Scientist: The site on this Knr4/Smi1-like domain-containing protein from Actinomycetes mixes acidic side chains, exposed hydrophobic groups and an arginine-bearing loop. How does an antibody Fv accommodate all three?

Target: MLAVSWRDVVLAVLPSATLAGGASAQAVAAAGERLGAALPEDLAELLRDTGGVRGRDGVAVVWPVERIVRDNLELRADAPSGALLFFGGGDTELVGCVPTDPSCGIVAWQRRTGERRTVATDLADYVTRALAGQNRG

Starting Fv: VH: QVQLVQSGAEVKKPGASVKVSCKGSGYTFTLFNMHWVRQAPGQRLEWIGEIDPANGDTKYNQKFKGRVTLTVDISASTAYMELSSLRSEDTAVYYCARDMYQPALGIWGQGTLVTVSS VL: DVVMTQSPLSLPVTPGEPASISCRSSQSLVNENGNNMLNWYLQKPGQSPQLLIYGASNRASGVPDRFSGSGSGTDFTLKISRVEAEDVGVYYCMQNLHDPYTFGQGTKVEIK

Folding the sequences together gives this model.
Amino acid sequence: MLAVSWRDVVLAVLPSATLAGGASAQAVAAAGERLGAALPEDLAELLRDTGGVRGRDGVAVVWPVERIVRDNLELRADAPSGALLFFGGGDTELVGCVPTDPSCGIVAWQRRTGERRTVATDLADYVTRALAGQNRG
Amino acid sequence: QVQLVQSGAEVKKPGASVKVSCKGSGYTFTLFNMHWVRQAPGQRLEWIGEIDPANGDTKYNQKFKGRVTLTVDISASTAYMELSSLRSEDTAVYYCARDMYQPALGIWGQGTLVTVSS
Amino acid sequence: DVVMTQSPLSLPVTPGEPASISCRSSQSLVNENGNNMLNWYLQKPGQSPQLLIYGASNRASGVPDRFSGSGSGTDFTLKISRVEAEDVGVYYCMQNLHDPYTFGQGTKVEIK
């Protein structure tokens, strides 16, 4: 065993996690075309392996690819300077990344204040924290 | 394509209540907060409050707290504002406005005139 | 409540000429990320308000580039580089940092 899949990462943290069926490589590539840029490779791998990740409380930790496309296009329609790619959250904040600058890590966008904060160093750190109940934002 | 359509004008007596509806279409209703703003004749705009449709959480201008209730019906993509104990000073056009996932009001309804007179 | 003060309250203009509207707040509008939480709206006669500028300087989708916003902290300006007949109406600034959100008293722009 030389590689660990996203399924393995998720189930190691929360064995009862709900995983969607993996998205096709074509669906993930089409999402990048619709959004105007390829999805970050770690997110693309996660979507192909799991199709999306839900925690024990039913809250989506990582959205299915179809929701990623829909919600990002709607968010961009009003504010066209969309540097963020959102893929999770939905209560009081959205969670995403800056595809052109991975050093920003995983960012939460706070609805009521309009403020942003880094919540994880990368996608794996975010998924681990969210499933363990830490830093759900 | 994104559209907010409000219920029609209302005439009320002092002491009554009014409930104004705001139906959203062309977007994912639960993605953005709905705000309510009013404008009395010849006066500035006044923010009433906001509601998060995903969970029902509200934030009210303290001026109206105790008299205003904001609600949503997600299945109908409709927000409601109810204002009770009406006074003649409540005569105004009431707007719903959708934000941009930040409190900038990007899309506005057509307004609902509420007239309070004896 | 944060008081928003606009100047002038009435602004007669000649088409093709520039216009400038000032907005001052009684408190700083800079949030924790350094962004200015100040918006501009236009309410044309008989219409609902429409968003022109958010974050002090960002044009909303579909807003012509003759509109620009500037300023920081407590002192903000909306400029129209060449006024057109369709620009008549009442302009409002709004702060959306402090609870409750508040609007200026409005600036009526009309053709003289």
């Amino acid at each position: 065993m030389l590689a660990v899949s996203w399924r393995d990462v998720v189930l190691a943290v929360l064995p009862s996690a709900t995983l969607a069926g993996g998205a096709s490589a074509q669906a993930v590539a089409a999402a990048g075309e619709r959004l105007g840029a390829a999805l970050p490779e770690d997110l693309a791998e996660l979507l192909r392996d799991t199709g999306g990740v839900r925690g024990r409380d039913g809250v989506a930790v990582v959205w299915p690819v179809e929701r990623i496309v829909r919600d990002n296009l709607e968010l961009r329609a009003d504010a066209p300077s969309g540097a963020l790619l959102f893929f999770g959250g939905g209560d009081t904040e959205l969670v995403g990344c800056v595809p052109t600058d991975p050093s920003c890590g995983i960012v939460a966008w706070q609805r009521r204040t309009g403020e942003r904060r880094t919540v994880a160093t990368d996608l794996a750190d975010y998924v681990t924290r969210a499933l363990a109940g830490q830093n759900r934002g | 394509q994104v559209q907010l359509v409000q219920s029609g004008a209302e005439v009320k007596k002092p002491g009554a209540s009014v409930k104004v509806s705001c139906k959203g279409s062309g977007y994912t209703f639960t993605l953005f907060n709905m705000h309510w703003v009013r404008q009395a004749p010849g006066q500035r705009l006044e923010w009433i409050g906001e509601i998060d449709p995903a969970n029902g959480d509200t934030k009210y201008n303290q001026k109206f707290k105790g008299r205003v209730t904001l609600t949503v019906d997600i299945s109908a993509s409709t927000a409601y504002m109810e204002l009770s104990s009406l006074r003649s000073e409540d005569t105004a056009v009431y707007y719903c406005a959708r934000d941009m996932y930040q409190p900038a009001l990007g899309i506005w309804g057509q307004g609902t005139l509420v007239t309070v007179s004896s | 409540d944060v008081v928003m003060t606009q100047s002038p309250l009435s602004l007669p203009v000649t088409p093709g000429e520039p216009a400038s509207i000032s907005c001052r707040s009684s408190q700083s509008l800079v949030n924790e990320n350094g962004n200015n939480m100040l918006n501009w709206y236009l309410q044309k006669p008989g219409q609902s308000p429409q968003l022109l500028i958010y974050g002090a300087s960002n044009r909303a989708s579909g807003v012509p580039d003759r509109f620009s916003g500037s300023g920081s902290g407590t002192d903000f300006t909306l400029k129209i580089s060449r006024v057109e007949a369709e620009d008549v109406g009442v302009y409002y600034c709004m702060q959306n940092l402090h609870d409750p959100y508040t609007f200026g008293q409005g600036t009526k722009v009309e053709i003289k």

Colleague: All structures and outcomes here are computed, not measured. HC and LC mark the antibody's heavy and light chains, each numbered sequentially; residues without a prefix are the target's.

Scientist: LC E32 in CDR-L1 makes a backbone hydrogen bond to E115 despite their like charges, and framework LC Y54 rests against A79. Is LC E32R + LC Y54V worth making?

Colleague: Probably not; binding is predicted to fall. No reliable pose emerges. Arginine should suit E115, while valine may lose the A79 contact, but their effects can't be separated.

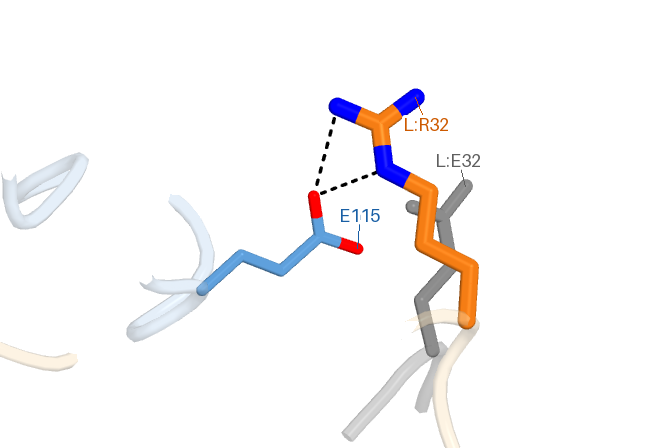
LC E32R near E115, with the old side chain gray, the new one orange and target residues blue. Here and below, any dashes link polar atoms that lie close in one sampled model; the text counts only contacts that most of the models share.

Scientist: LC M37 in CDR-L1 grazes T113. Would LC M37E make a poorer binder?

Colleague: Yes, a poorer one is predicted. Its placement is uncertain, though partly burying a charge could be costly.

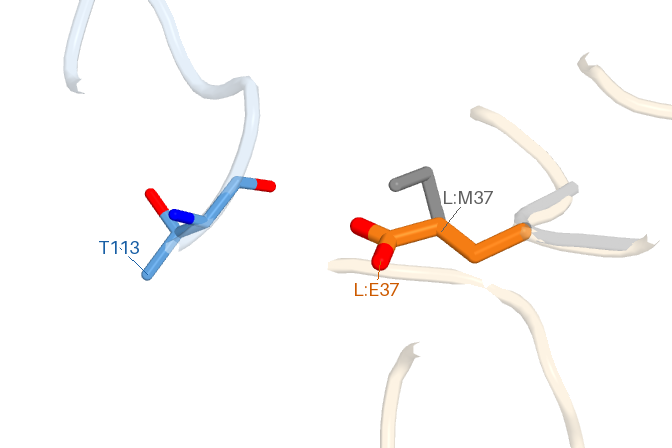
LC M37E near T113, overlaid on the earlier pose.

Scientist: HC F32 in CDR-H1 lies against E74 and L75, and LC S61 in CDR-L2 brushes D78. Does HC F32I + LC S61V raise, lower or preserve binding?

Colleague: It lowers predicted binding. With no dependable structure, losing the aromatic ring is only one possible cause.

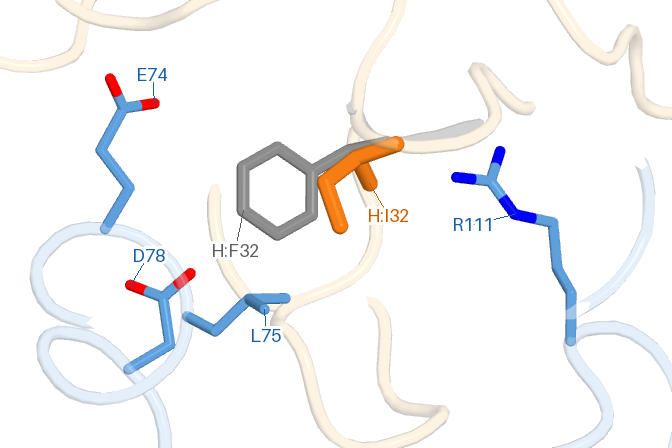
HC F32I near E74 and L75, overlaid on the earlier pose.

Scientist: Is replacing that ring through HC F32R alone worthwhile?

Colleague: Probably not; weaker binding is expected. The geometry is unresolved, but this helix may favor flat hydrophobic packing over a complementary charge.

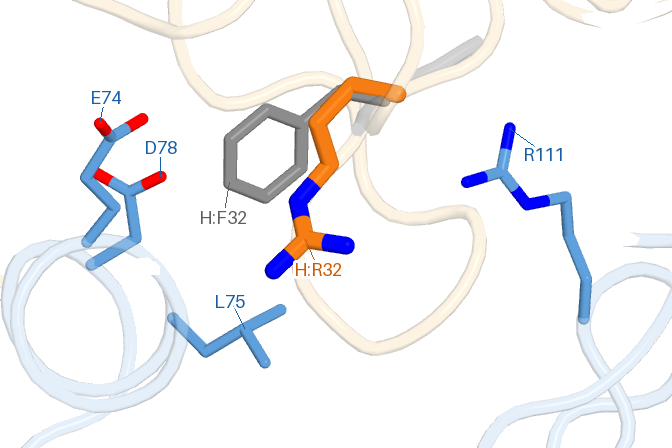
HC F32R near E74 and L75, overlaid on the earlier pose.

Scientist: Suppose LC S61G removes the side chain beside D78. Would binding suffer?

Colleague: Yes, it is predicted to, and the starting design remains the current lead. The pose is unsettled; glycine may loosen the loop or forfeit a useful hydroxyl.

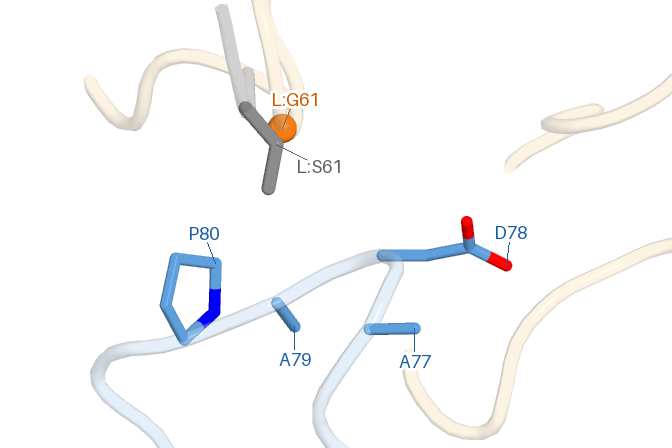
LC S61G near A77 and D78.

Scientist: HC N33 in CDR-H1 hydrogen-bonds to R111. Which way does HC N33I move binding?

Colleague: Predicted binding rises sharply, making this the current lead. Isoleucine packs against R112. Arginine has a hydrocarbon stem beneath its charged tip, and covering that may be worth more than the old hydrogen bond.

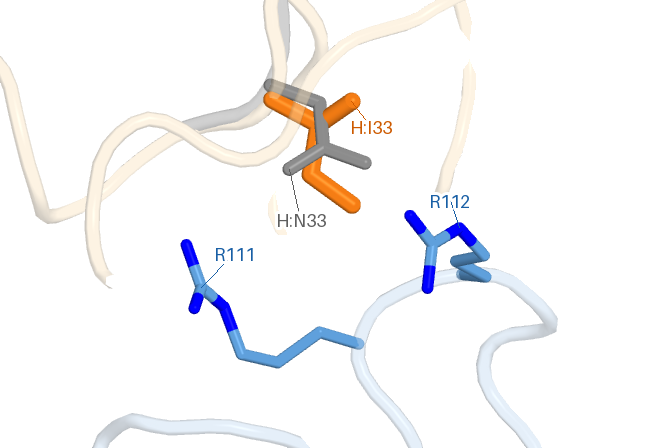
HC N33I near R111 and R112.

Scientist: HC L31 touches D71, E74 and L75, with its backbone bonded to R111, while HC F32 also covers E74 and L75. Is HC L31K + HC F32H worth trying?

Colleague: Probably not; a large loss of binding is predicted. No trustworthy pose results. Together, these polar replacements may strip away the hydrophobic cover over L75.

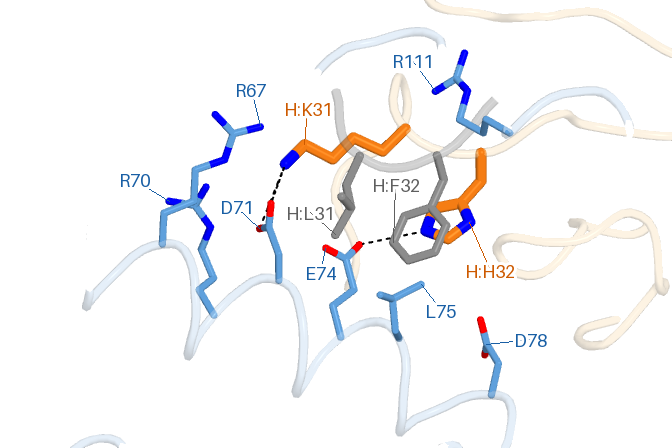
HC L31K + HC F32H near D71, E74 and L75.

Scientist: In CDR-H3, HC Y101 contacts L75, F86 and W109 and hydrogen-bonds to G82 and W109. HC P103 lies along R112, T113 and G114. Would HC Y101W + HC P103F bind more poorly?

Colleague: Yes, according to the prediction. Tryptophan adds L84 and phenylalanine adds R111, but those hydrogen bonds vanish, along with some light-chain contacts to E115. The larger rings may shift the fit, though neither can be singled out.

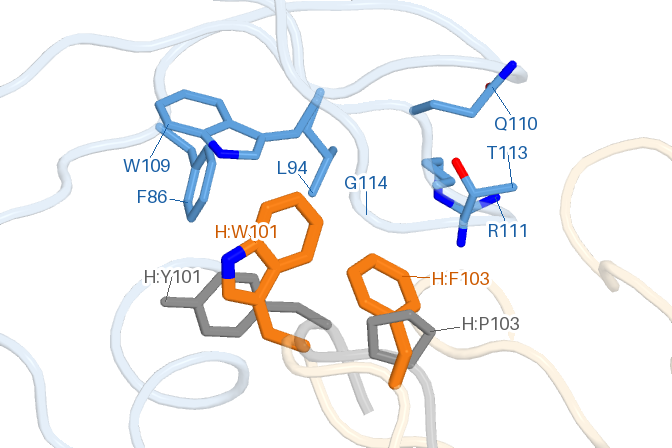
HC Y101W + HC P103F near F86, W109, R111 and T113.

Scientist: HC D52 in CDR-H2 forms a salt bridge with R111. Does HC D52N strengthen, weaken or preserve binding?

Colleague: It strengthens predicted binding and joins the current lead. Asparagine hydrogen-bonds to the D91 backbone, HC A54 meets D91, and LC D99 pairs with R112, although HC K59 also nears that positive charge. Removing an acid near D91 plausibly outweighs the lost bridge.

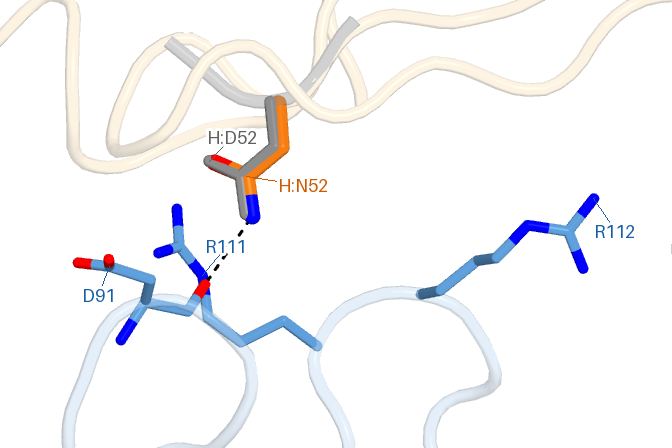
HC D52N near D91, R111 and R112.

Scientist: HC P103 now sits against T113 and G114. Is HC P103L worth making?

Colleague: Probably not; binding is predicted to drop steeply. The variant has no reliable placement. Proline's compact, rigid ring may shape CDR-H3 for this loop.

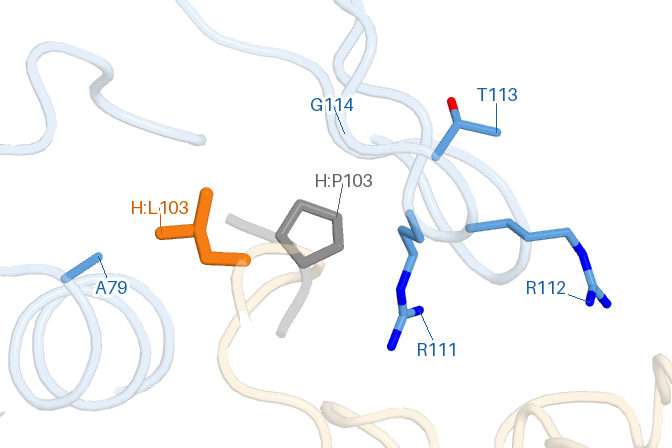
HC P103L near T113 and G114.

Scientist: HC D99 in CDR-H3 has no consistent target contact, and LC E32 still faces E115. Would HC D99Q + LC E32S give a poorer binder?

Colleague: No, a better one is predicted, and both enter the current lead. Glutamine hydrogen-bonds to the backbone of R111 and R112. Serine keeps the backbone bond to E115 and replaces repulsion with a side-chain hydrogen bond. Either or both could explain the gain.

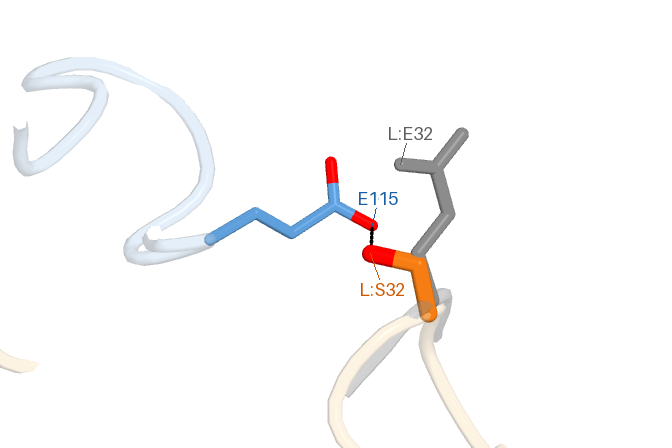
LC E32S near E115.

Scientist: Back at the proline beside T113 and G114, does HC P103D raise, lower or preserve binding?

Colleague: It greatly lowers predicted binding. Aspartate keeps only T113, while HC Y101 loses its L75 contact and its backbone bond to W109. That spreading disruption again suggests proline organizes the loop.

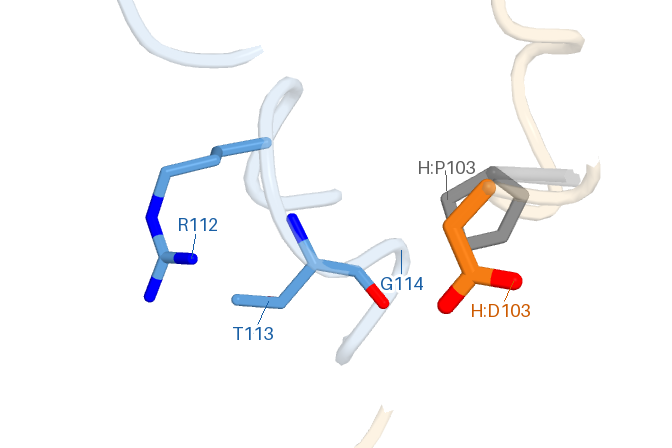
HC P103D near R112, T113 and G114.

Scientist: HC L31 covers D71, E74 and L75, and LC Y54 touches A79. Is HC L31Q + LC Y54M worthwhile?

Colleague: Probably not; binding is expected to weaken. Glutamine trades packing for hydrogen bonds to D71 and R111, methionine retains A79, and some contacts to W109 and E115 disappear. Lost leucine packing may matter, but neither mutation appears alone.

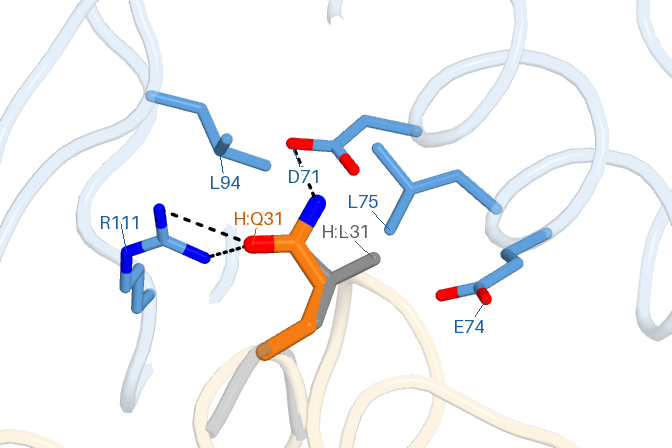
HC L31Q near D71, E74, L75 and R111.

Scientist: LC D99 in CDR-L3 forms a salt bridge with R112. With LC D99E, would binding be poorer?

Colleague: No, it is predicted to be about as good, so the current lead stands. Glutamate keeps the bridge, suggesting charge matters more than length.

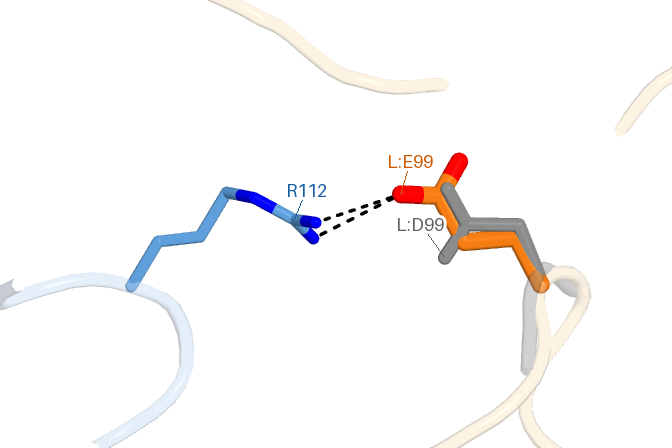
LC D99E near R112.

Scientist: HC A54 in CDR-H2 touches D91. Does HC A54H increase, reduce or preserve binding?

Colleague: It roughly preserves predicted binding and isn't carried forward. Histidine also reaches G90, and neighboring residues gain hydrogen bonds, but LC S61 loses its bond to D78. These changes may cancel.

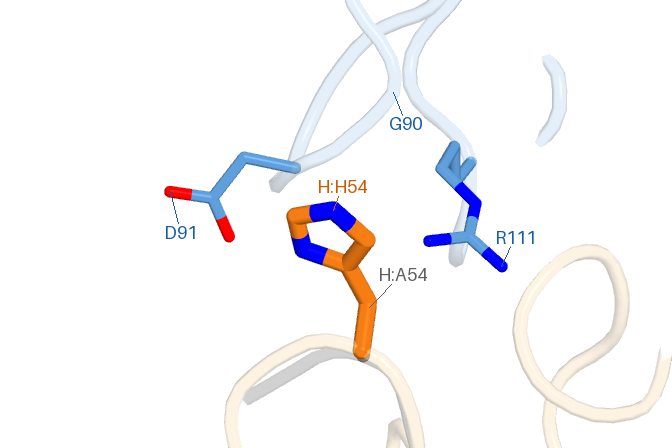
HC A54H near G90, D91 and R111.

Scientist: LC Y101 in CDR-L3 leans against R112 and hydrogen-bonds to it. Is LC Y101S worth it?

Colleague: Not for binding; little change is expected, so tyrosine stays. Serine makes no lasting contact, but the other partners of R112 may suffice.

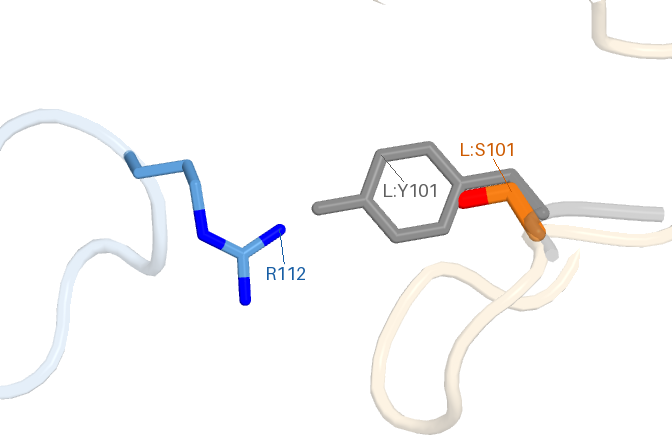
LC Y101S near R112.

Scientist: Which design ranks best overall?

Colleague: The one carrying HC N33I + HC D52N + HC D99Q + LC E32S, which has a confidently modelled interface and is predicted to bind far better than the start.

Its sequence: VH: QVQLVQSGAEVKKPGASVKVSCKGSGYTFTLFIMHWVRQAPGQRLEWIGEINPANGDTKYNQKFKGRVTLTVDISASTAYMELSSLRSEDTAVYYCARQMYQPALGIWGQGTLVTVSS VL: DVVMTQSPLSLPVTPGEPASISCRSSQSLVNSNGNNMLNWYLQKPGQSPQLLIYGASNRASGVPDRFSGSGSGTDFTLKISRVEAEDVGVYYCMQNLHDPYTFGQGTKVEIK

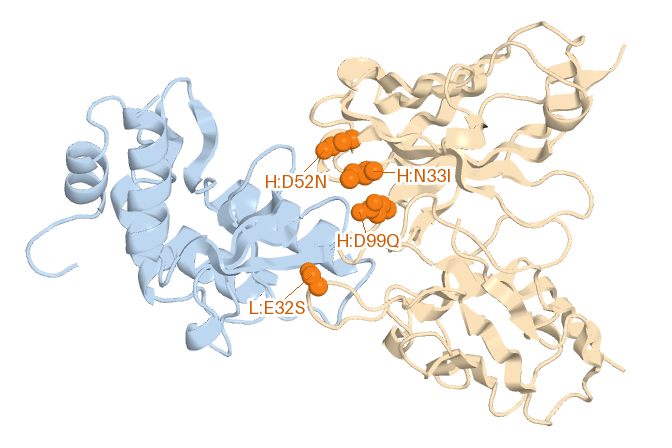
The final complex, with the target pale blue, the binder pale orange and side chains that differ from the start as orange spheres.

Scientist: What does this target want from a binder?

Colleague: Around R111 and R112, the predictions favor hydrophobic HC I33, with acids at HC 50 and LC 99 pairing with R112. They favor neutral HC N52 near D91 and, as a pair, neutral hydrogen bonders at HC 99 and LC 32. HC L31, HC F32 and HC Y101 supply nonpolar and aromatic cover around L75, HC R98 pairs with D78, and compact HC P103 fits against T113 and G114.

The predictions argue against replacing that proline, making HC 31 and HC 32 polar together, putting arginine at HC 32 or an acid at LC 37, and removing the serine at LC 61. Even on this highly charged surface, they often favor close packing and neutral hydrogen bonds over additional charge.